A binder for this site on RadC, a DNA repair protein from Bacillota, faced a mixed chemical problem. Leucine and isoleucine side chains offered greasy surface to cover, but they lay among acids and arginines, which are costly to shield from water without a suitable partner. All structures and binding effects here are a model's presumably reasonable guesses, and none was measured.

The target sequence: MQNIDIVKVVMVREESLKTERFAIRSSRDADFVARRYLEGADREHFIVMMLDTKRVVNAIHTASIGSLDATIVHPREVYKAAILANASAIICAHNHPSGDHRPSEEDRQVTKRLVEAGLILGIDMLDHLVIGESDYTSLRSEGYM

The starting minibinder, 63 residues long: DPETGVPTVDEMARVKAMARKTVAYEHGDPPNFEELVTREYRRKMKIFKPALKRMARARRAAR

Here is the predicted structure of the unmutated complex.
């Protein structure tokens, strides 16, 4: 005799970031939203901003806290939230507690995997931002995506 | 085309839609929007070529 669980999959609103509604029109807009969400973070966070068809950010999810490597930042963890949120596209971001906004080789490799996964899933990954103390780097602008 | 490894019409349309979203993200709605989309589409097709070939092989193997 075995039990086969019958499950439901739901997304639960934890809290809300209050802001005026606007479409993301550049990496600068994405940096603004990501930086607001990451305010006060004391270690690396990898976040996923989920956009609707009008490029409005409707949800943000922290996919990983701590050191970022391929085994921790996996496409399944990033896109799970995007699928449940019915995202049209995503923008990913992470911070460096050092304040340095230069992407590492690992950041570039994770990005390539996430872009390929997005192609398969039909959820476009538009950019990946590395958030520093006062500036940021867009891996899209640097030609890595 | 799963037989040749060439992208399907649906795959090409998806990459075109991705290109439109990318151009909108980077440039908004400039007067040369469609020209930028065409450039971005070609760039993405080059980048995605290895992944599209893997997908075509997987479709053939499933026959």
């Amino acid at each position: 005799m075995q039990n086969i669980d019958i499950v439901k999959v739901v997304m639960v609103r934890e809290e809300s970031l209050k802001t005026e509604r606007f479409a993301i029109r550049s990496s600068r807009d994405a940096d603004f939203v990501a930086r607001r969400y990451l305010e006060g973070a004391d270690r690396e966070h990898f976040i996923v901003m989920m956009l609707d068809t009008k490029r409005v950010v409707n949800a943000i999810h922290t996919a990983s806290i701590g050191s970022l490597d391929a085994t921790i930042v996996h496409p399944r963890e990033v896109y799970k939230a995007a699928i449940l949120a019915n995202a049209s596209a995503i923008i990913c971001a992470h911070n460096h507690p050092s304040g340095d906004h230069r992407p590492s080789e690992e950041d570039r490799q994770v990005t390539k995997r996430l872009v390929e996964a997005g192609l398969i899933l039909g959820i476009d990954m538009l950019d990946h931002l590395v958030i520093g103390e006062s500036d940021y780097t867009s891996l899209r602008s640097e030609g890595y995506m | 085309d799963p037989e040749t490894g060439v992208p399907t019409v649906d795959e090409m349309a998806r990459v075109k839609a991705m290109a439109r979203k990318t151009v909108a993200y980077e440039h908004g709605d400039p007067p040369n929007f469609e020209e930028l989309v065409t450039r971005e589409y070609r760039r993405k097709m080059k980048i995605f070529k290895p992944a599209l070939k893997r997908m075509a092989r997987a479709r053939r193997a499933a026959r």

Two binder helices met the target. On the first, M18 lay against the target's L119 and D124, while Y25 reached among target residues including I24, I91 and L126. On the second, F48 touched the target's V115 and L119, and E40 and R54 formed salt bridges with the target's R140 and E116, respectively.

## Variant 1

If the binder was edited by R to K at position 43, it was predicted to bind far more strongly than the starting design. Both side chains, on the second helix, hydrogen-bonded to the backbone of the target's M145 and sat near its positively charged R140, so local contacts did not explain the gain.

Shifts elsewhere may have contributed. Binder residues Y25, K44 and I47 gained contact with the target's R140, L119 and E116, respectively, although K21 and F48 lost some packing and E26 lost a salt bridge. This variant became the current lead.

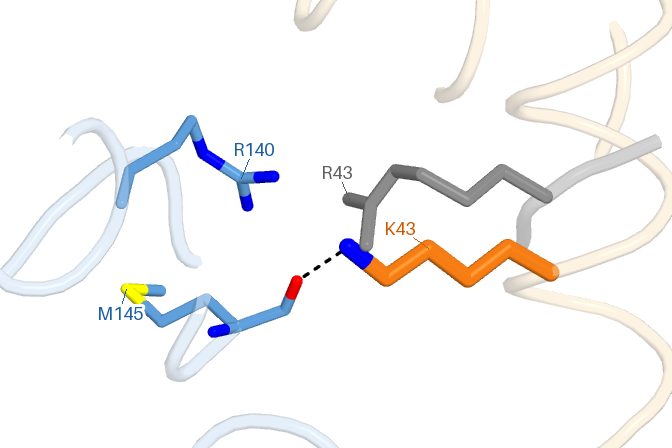
R to K at position 43, with the old side chain in gray, the new one in orange, and target residues R140 and M145 in blue. These views use one predicted model apiece and draw its polar contacts as dashes; the discussion ignores those that don't recur across predictions.

## Variant 2

Computationally, the binder carrying R to A at position 39, K to R at position 43 and P to K at position 50 bound comparably to the current lead. Positions 39 and 50 had no lasting contact with the target before or after, and position 43 kept its partners. Restoring arginine might have been expected to undo the earlier gain, and the contacts did not reveal why it didn't. The lead was kept.

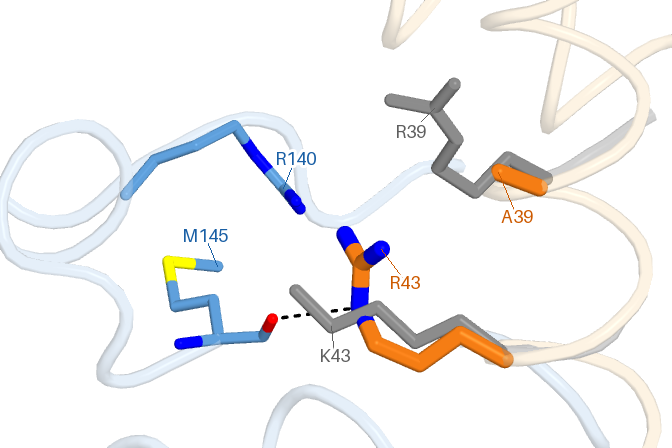
K to R at position 43 and R to A at position 39, with target residues R140 and M145.

## Variant 3

In this binder, Y to F at position 25, F to M at position 48 and R to E at position 54 sharply reduced predicted binding. No reliable pose emerged, leaving only the old contacts as clues. Phenylalanine lacks the hydroxyl that let Y25 hydrogen-bond to the target's D127 and S27 backbone, and glutamate at 54 would face the target's like-charged E116. Methionine might also fit the target's L119 and I120 less well. Any of these could have mattered.

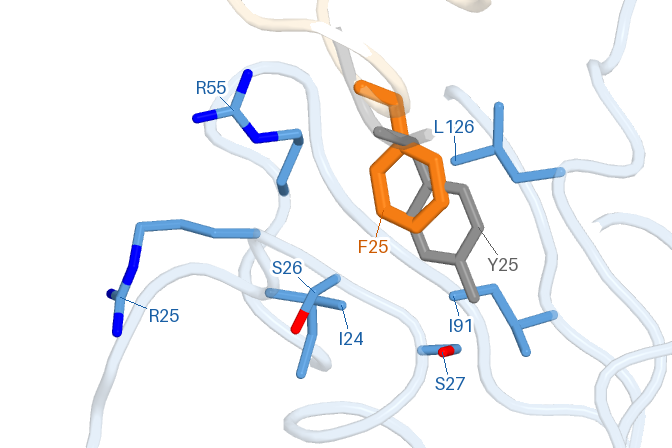
Y to F at position 25, with target residues including I24, S27, I91 and L126.

## Variant 4

Once K to R at position 21 was in the sequence, predicted affinity was essentially unchanged. This first-helix residue traded a hydrogen bond to the target's S88 for a salt bridge with its D124, apparently an even exchange. The current lead kept its lysine.

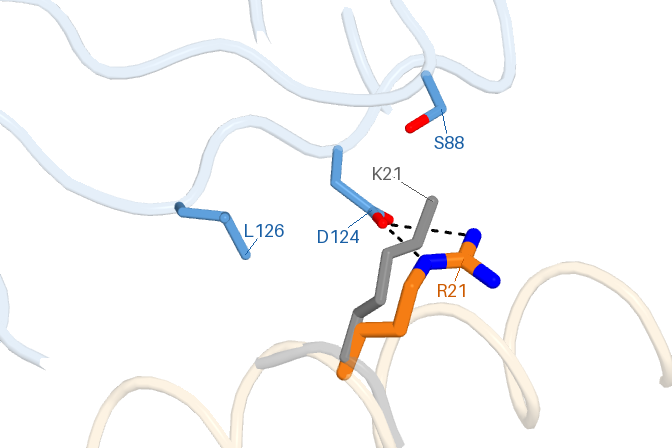
K to R at position 21, with target residues S88, D124 and L126.

## Variant 5

Relative to the current lead, E to I at position 40 made the modelled interaction far weaker. The glutamate had paired with the target's R140, whereas isoleucine found no consistent partner. The binder's E26 picked up a salt bridge to that arginine without rescuing the design, suggesting that the placement of the negative charge mattered.

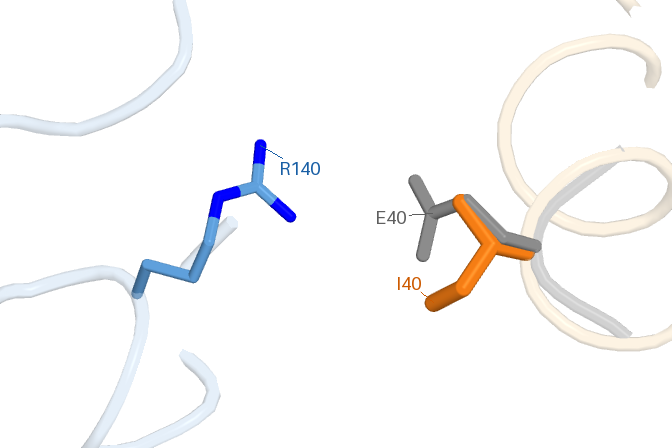
E to I at position 40, with target residue R140.

## Variant 6

If the binder was edited by K to R at position 21, A to E at position 24 and P to K at position 50, it was predicted to bind more strongly. R21 gave up the hydrogen bond to the target's S88 and settled against its D124 in a salt bridge. E24, like the alanine before it, only grazed the target's R25 and R55, though an acid might attract them at a distance. Position 50 still had no stable partner, and the binder's M55 lost contact with the target's I120.

No single substitution could be credited, and all three were carried forward in the current lead.

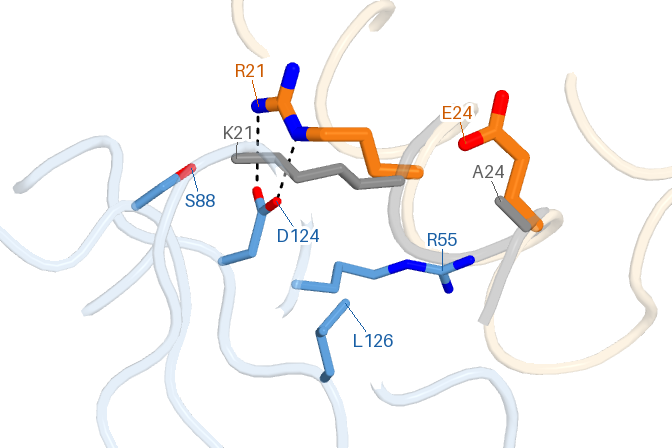
K to R at position 21 and A to E at position 24, with target residues R55, S88, D124 and L126.

## Variant 7

Computationally, the binder carrying Y to Q at position 25, K to V at position 44 and I to K at position 47 compared very unfavorably with the current lead. It could not be placed on the target with confidence. In the lead, Y25 had supplied a broad aromatic contact, while K44 and I47 both rested against the target's L119. Losing the ring and disturbing the cover over that leucine were both plausible causes.

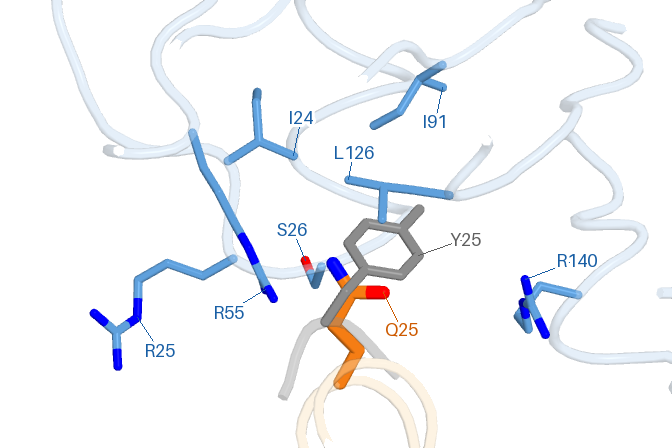
Y to Q at position 25, with target residues including I24, I91, L126 and R140.

## Variant 8

In this binder, R to A at position 14, R to M at position 21 and K to Q at position 44 reduced predicted binding. R14, on the first helix, had hydrogen-bonded to the target backbone at L119 and I120, which an alanine side chain cannot do. M21 abandoned the salt bridge with the target's D124 and lay against its T53, R55 and L126, while Q44 stayed on the target's L119. New contacts, including a salt bridge from E24 to the target's R55, seemingly failed to cover the losses.

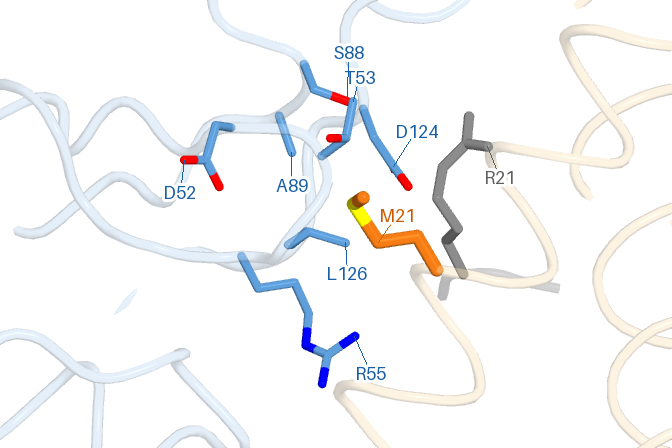
R to M at position 21, with target residues including T53, R55, D124 and L126.

## Variant 9

Once Y to A at position 25, K to I at position 43 and L to Y at position 52 were in the sequence, predicted affinity was far lower. The pose was too uncertain to interpret. Alanine removed the tyrosine's ring and hydroxyl, and isoleucine had no side-chain donor to replace K43's hydrogen bond to the target's M145. L52 had only brushed the target's I120, so its part was especially unclear.

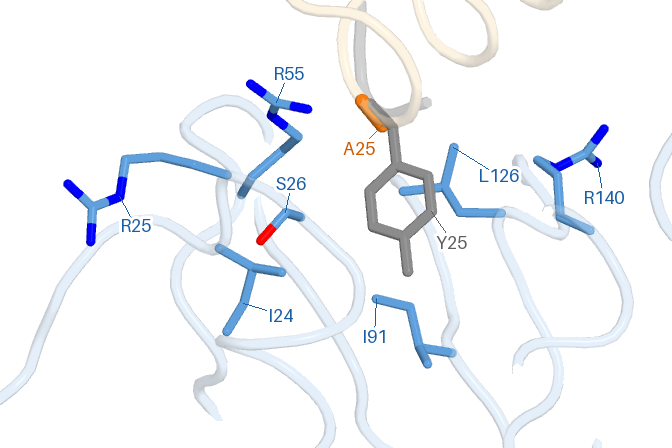
Y to A at position 25, overlaid on the lead's pose, with target residues including I24, I91 and L126.

## Variant 10

Relative to the current lead, Y to A at position 25 alone made the modelled interaction far weaker. Tyrosine had nestled against the target's I24, I91, L126 and neighbors while hydrogen-bonding to its D127 and S27 backbone. Alanine touched only the target's R55. The effects spread, as R21 lost the target's D124 and binder residues T22 and K44 engaged it instead. This variant isolated the tyrosine's importance, which probably came from serving greasy and polar partners at once.

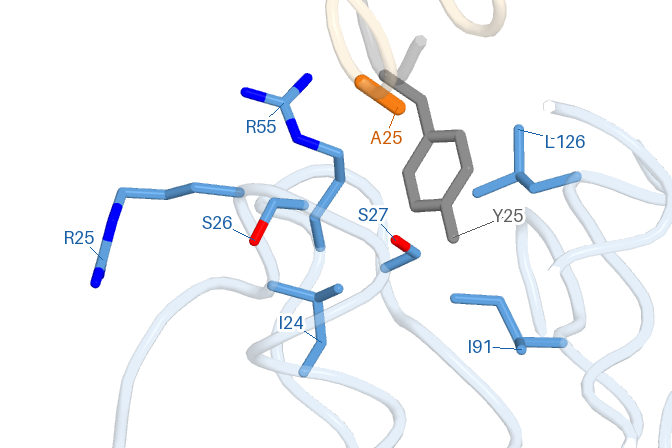
Y to A at position 25, with target residues including I24, S27, R55 and L126.

## Variant 11

If the binder was edited by M to P at position 18, T to W at position 22 and I to Y at position 47, it was predicted to bind far less strongly. The larger side chains did find partners: W22 hydrogen-bonded to the target backbone at M125 and L126, and Y47 reached the target's K112, V115 and M145 while leaving L119. However, P18 retained only the target's L119, and R14 lost its hydrogen bond to that residue. Proline may have distorted the first helix, though it was not tested alone.

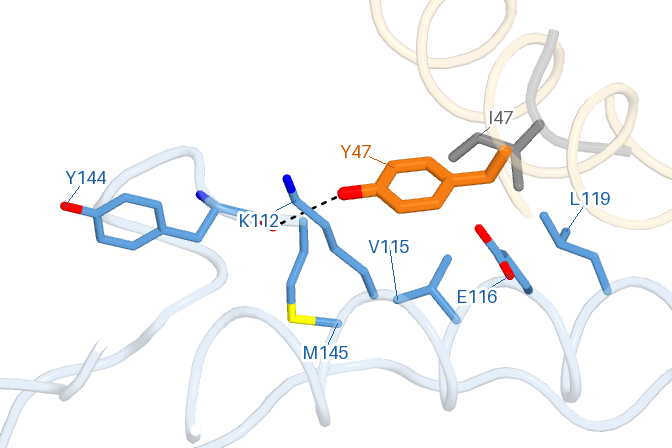
I to Y at position 47, with target residues including K112, V115, E116 and M145.

## Variant 12

Computationally, the binder carrying E to R at position 26, E to L at position 40 and I to P at position 47 bound much less favorably than the current lead. No dependable arrangement of the complex was found. Both glutamates had contacted the target's R140, so the substitutions removed its acidic partners and introduced a possible repulsion. Proline may also have bent the second helix where I47 had met the target's E116 and L119.

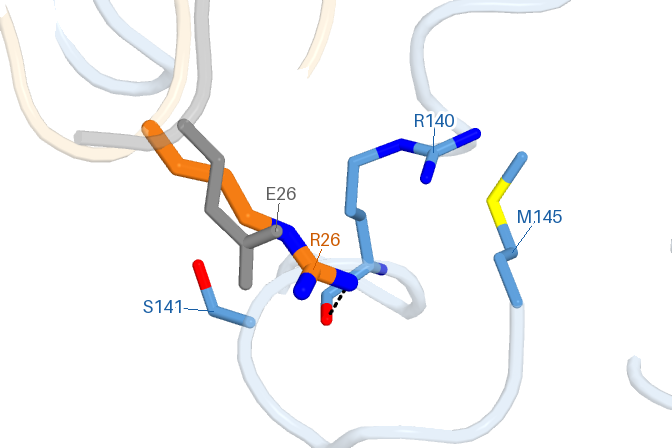
E to R at position 26, with target residues R140, S141 and M145.

## Variant 13

In this binder, T to L at position 22, Y to T at position 25 and A to Y at position 51 greatly reduced predicted binding. With the pose unresolved, explanations remained tentative. Threonine was probably too short to replace Y25. The other substitutions added bulk where small residues had already reached the target, T22 at its R140 and A51 at its E116 and I120.

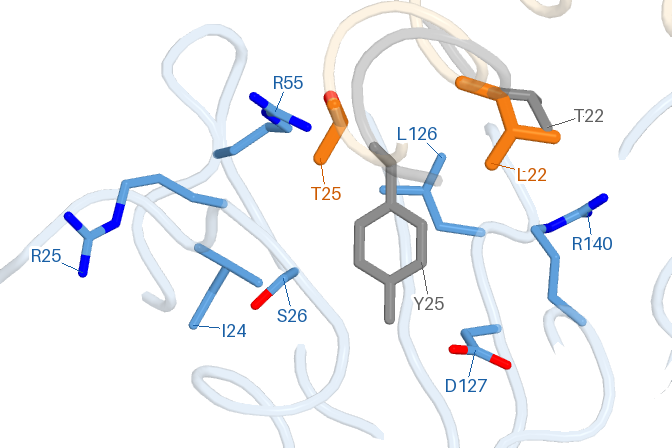
Y to T at position 25 and T to L at position 22, overlaid on the lead's pose, with target residues including L126, D127 and R140.

## Variant 14

Once Y to Q at position 25, K to Q at position 44 and L to S at position 52 were in the sequence, expected affinity was much lower. No trustworthy pose was available. Glutamine can form hydrogen bonds, but at position 25 it offered no ring to cover the target's hydrophobic residues. Altering K44's contact with the target's L119, or L52's glancing one with its I120, may have added to the loss.

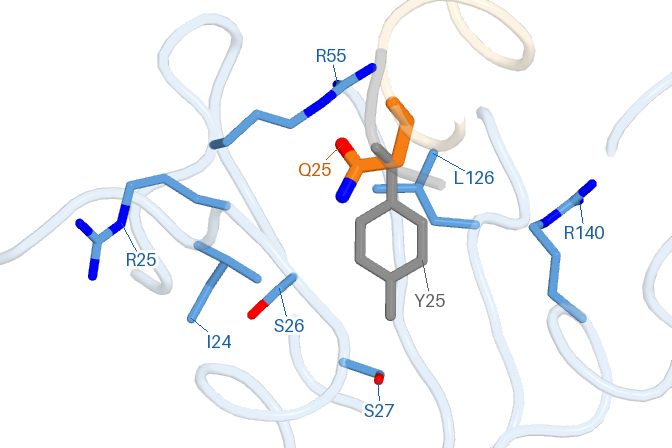
Y to Q at position 25, with target residues including I24, S27, L126 and R140.

## Variant 15

Relative to the current lead, R to A at position 21, R to E at position 39 and I to V at position 47 made the predicted interaction weaker. Position 39 remained without a regular partner, and valine preserved the contacts with the target's E116 and L119. A21, however, merely skimmed the target's D124. The lost salt bridge there was the likeliest cause, although it was not isolated.

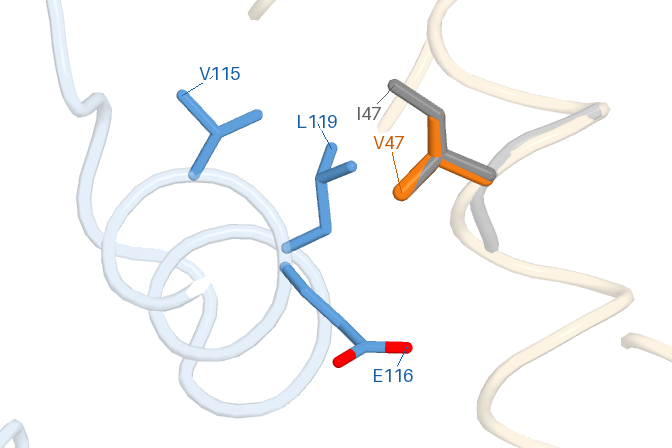
I to V at position 47, with target residues V115, E116 and L119.

## Variant 16

If the binder was edited by Y to S at position 25, E to Q at position 40 and I to M at position 47, it was expected to bind far less strongly. Its placement on the target was uncertain. Serine removed the aromatic ring, and glutamine neutralized the charge that had paired with the target's R140. Single substitutions at both positions had already been costly, so little could be inferred about methionine at 47.

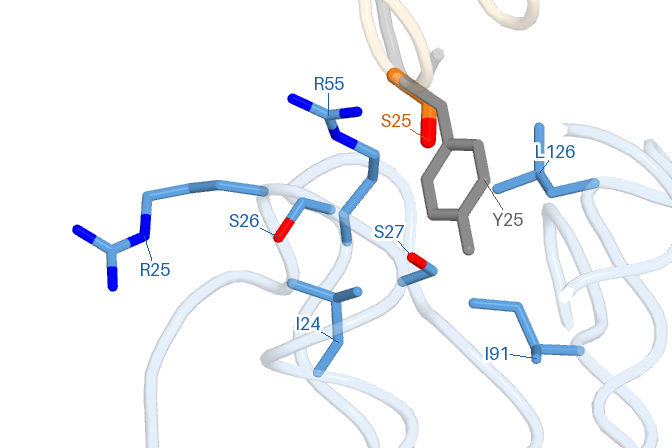
Y to S at position 25, overlaid on the lead's pose, with target residues including I24, S27, I91 and L126.

## Variant 17

Computationally, the binder carrying E to V at position 26 compared unfavorably with the current lead. Both side chains touched the target's R140, but valine offered it no opposite charge, and neighboring Y25 lost contact with the target's L126. Either effect might have outweighed a new salt bridge from E24 to the target's R55.

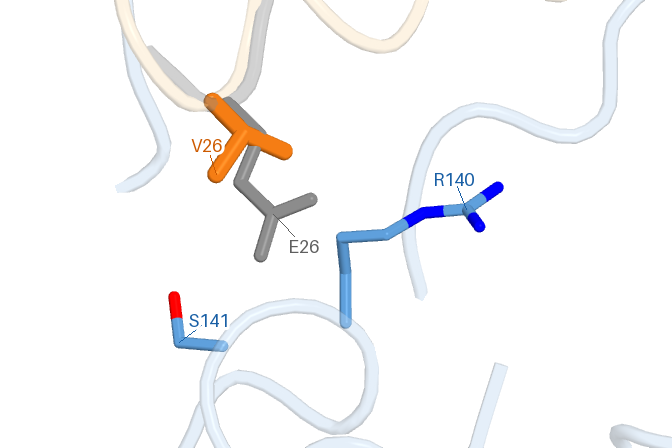
E to V at position 26, with target residues R140 and S141.

## What the site favored

The best design was variant 6, predicted to bind far better than the start. It carried K to R at position 21, A to E at position 24, R to K at position 43 and P to K at position 50, and its interface was modelled with confidence.

The final sequence: DPETGVPTVDEMARVKAMARRTVEYEHGDPPNFEELVTREYRKKMKIFKKALKRMARARRAAR

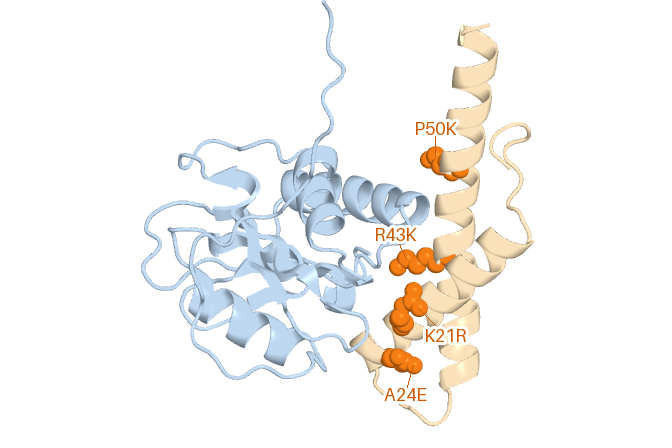
The final complex, with the target in pale blue, the binder in pale orange, and side chains that differ from the start as orange spheres.

The predictions most clearly favored tyrosine at binder position 25, with its ring against the target's I24, I91 and L126 and its hydroxyl serving D127 and the S27 backbone. They also favored glutamates at 40 and 26 beside the target's R140. Lysine at 43 did much better than arginine as a lone substitution, though that advantage disappeared in a combined variant.

With less direct evidence, they favored arginine at 14 for the target backbone and a positive side chain at 21 near the target's D124. The binder's M18, I47, F48 and small A51 supplied nonpolar cover around the target's L119 and I120, while R54 paired with its E116.

The predictions argued against replacing the tyrosine or removing the acids around the target's R140 and, more tentatively, against putting proline at helical contact positions 18 and 47. Extra contacts elsewhere did not make up for those changes.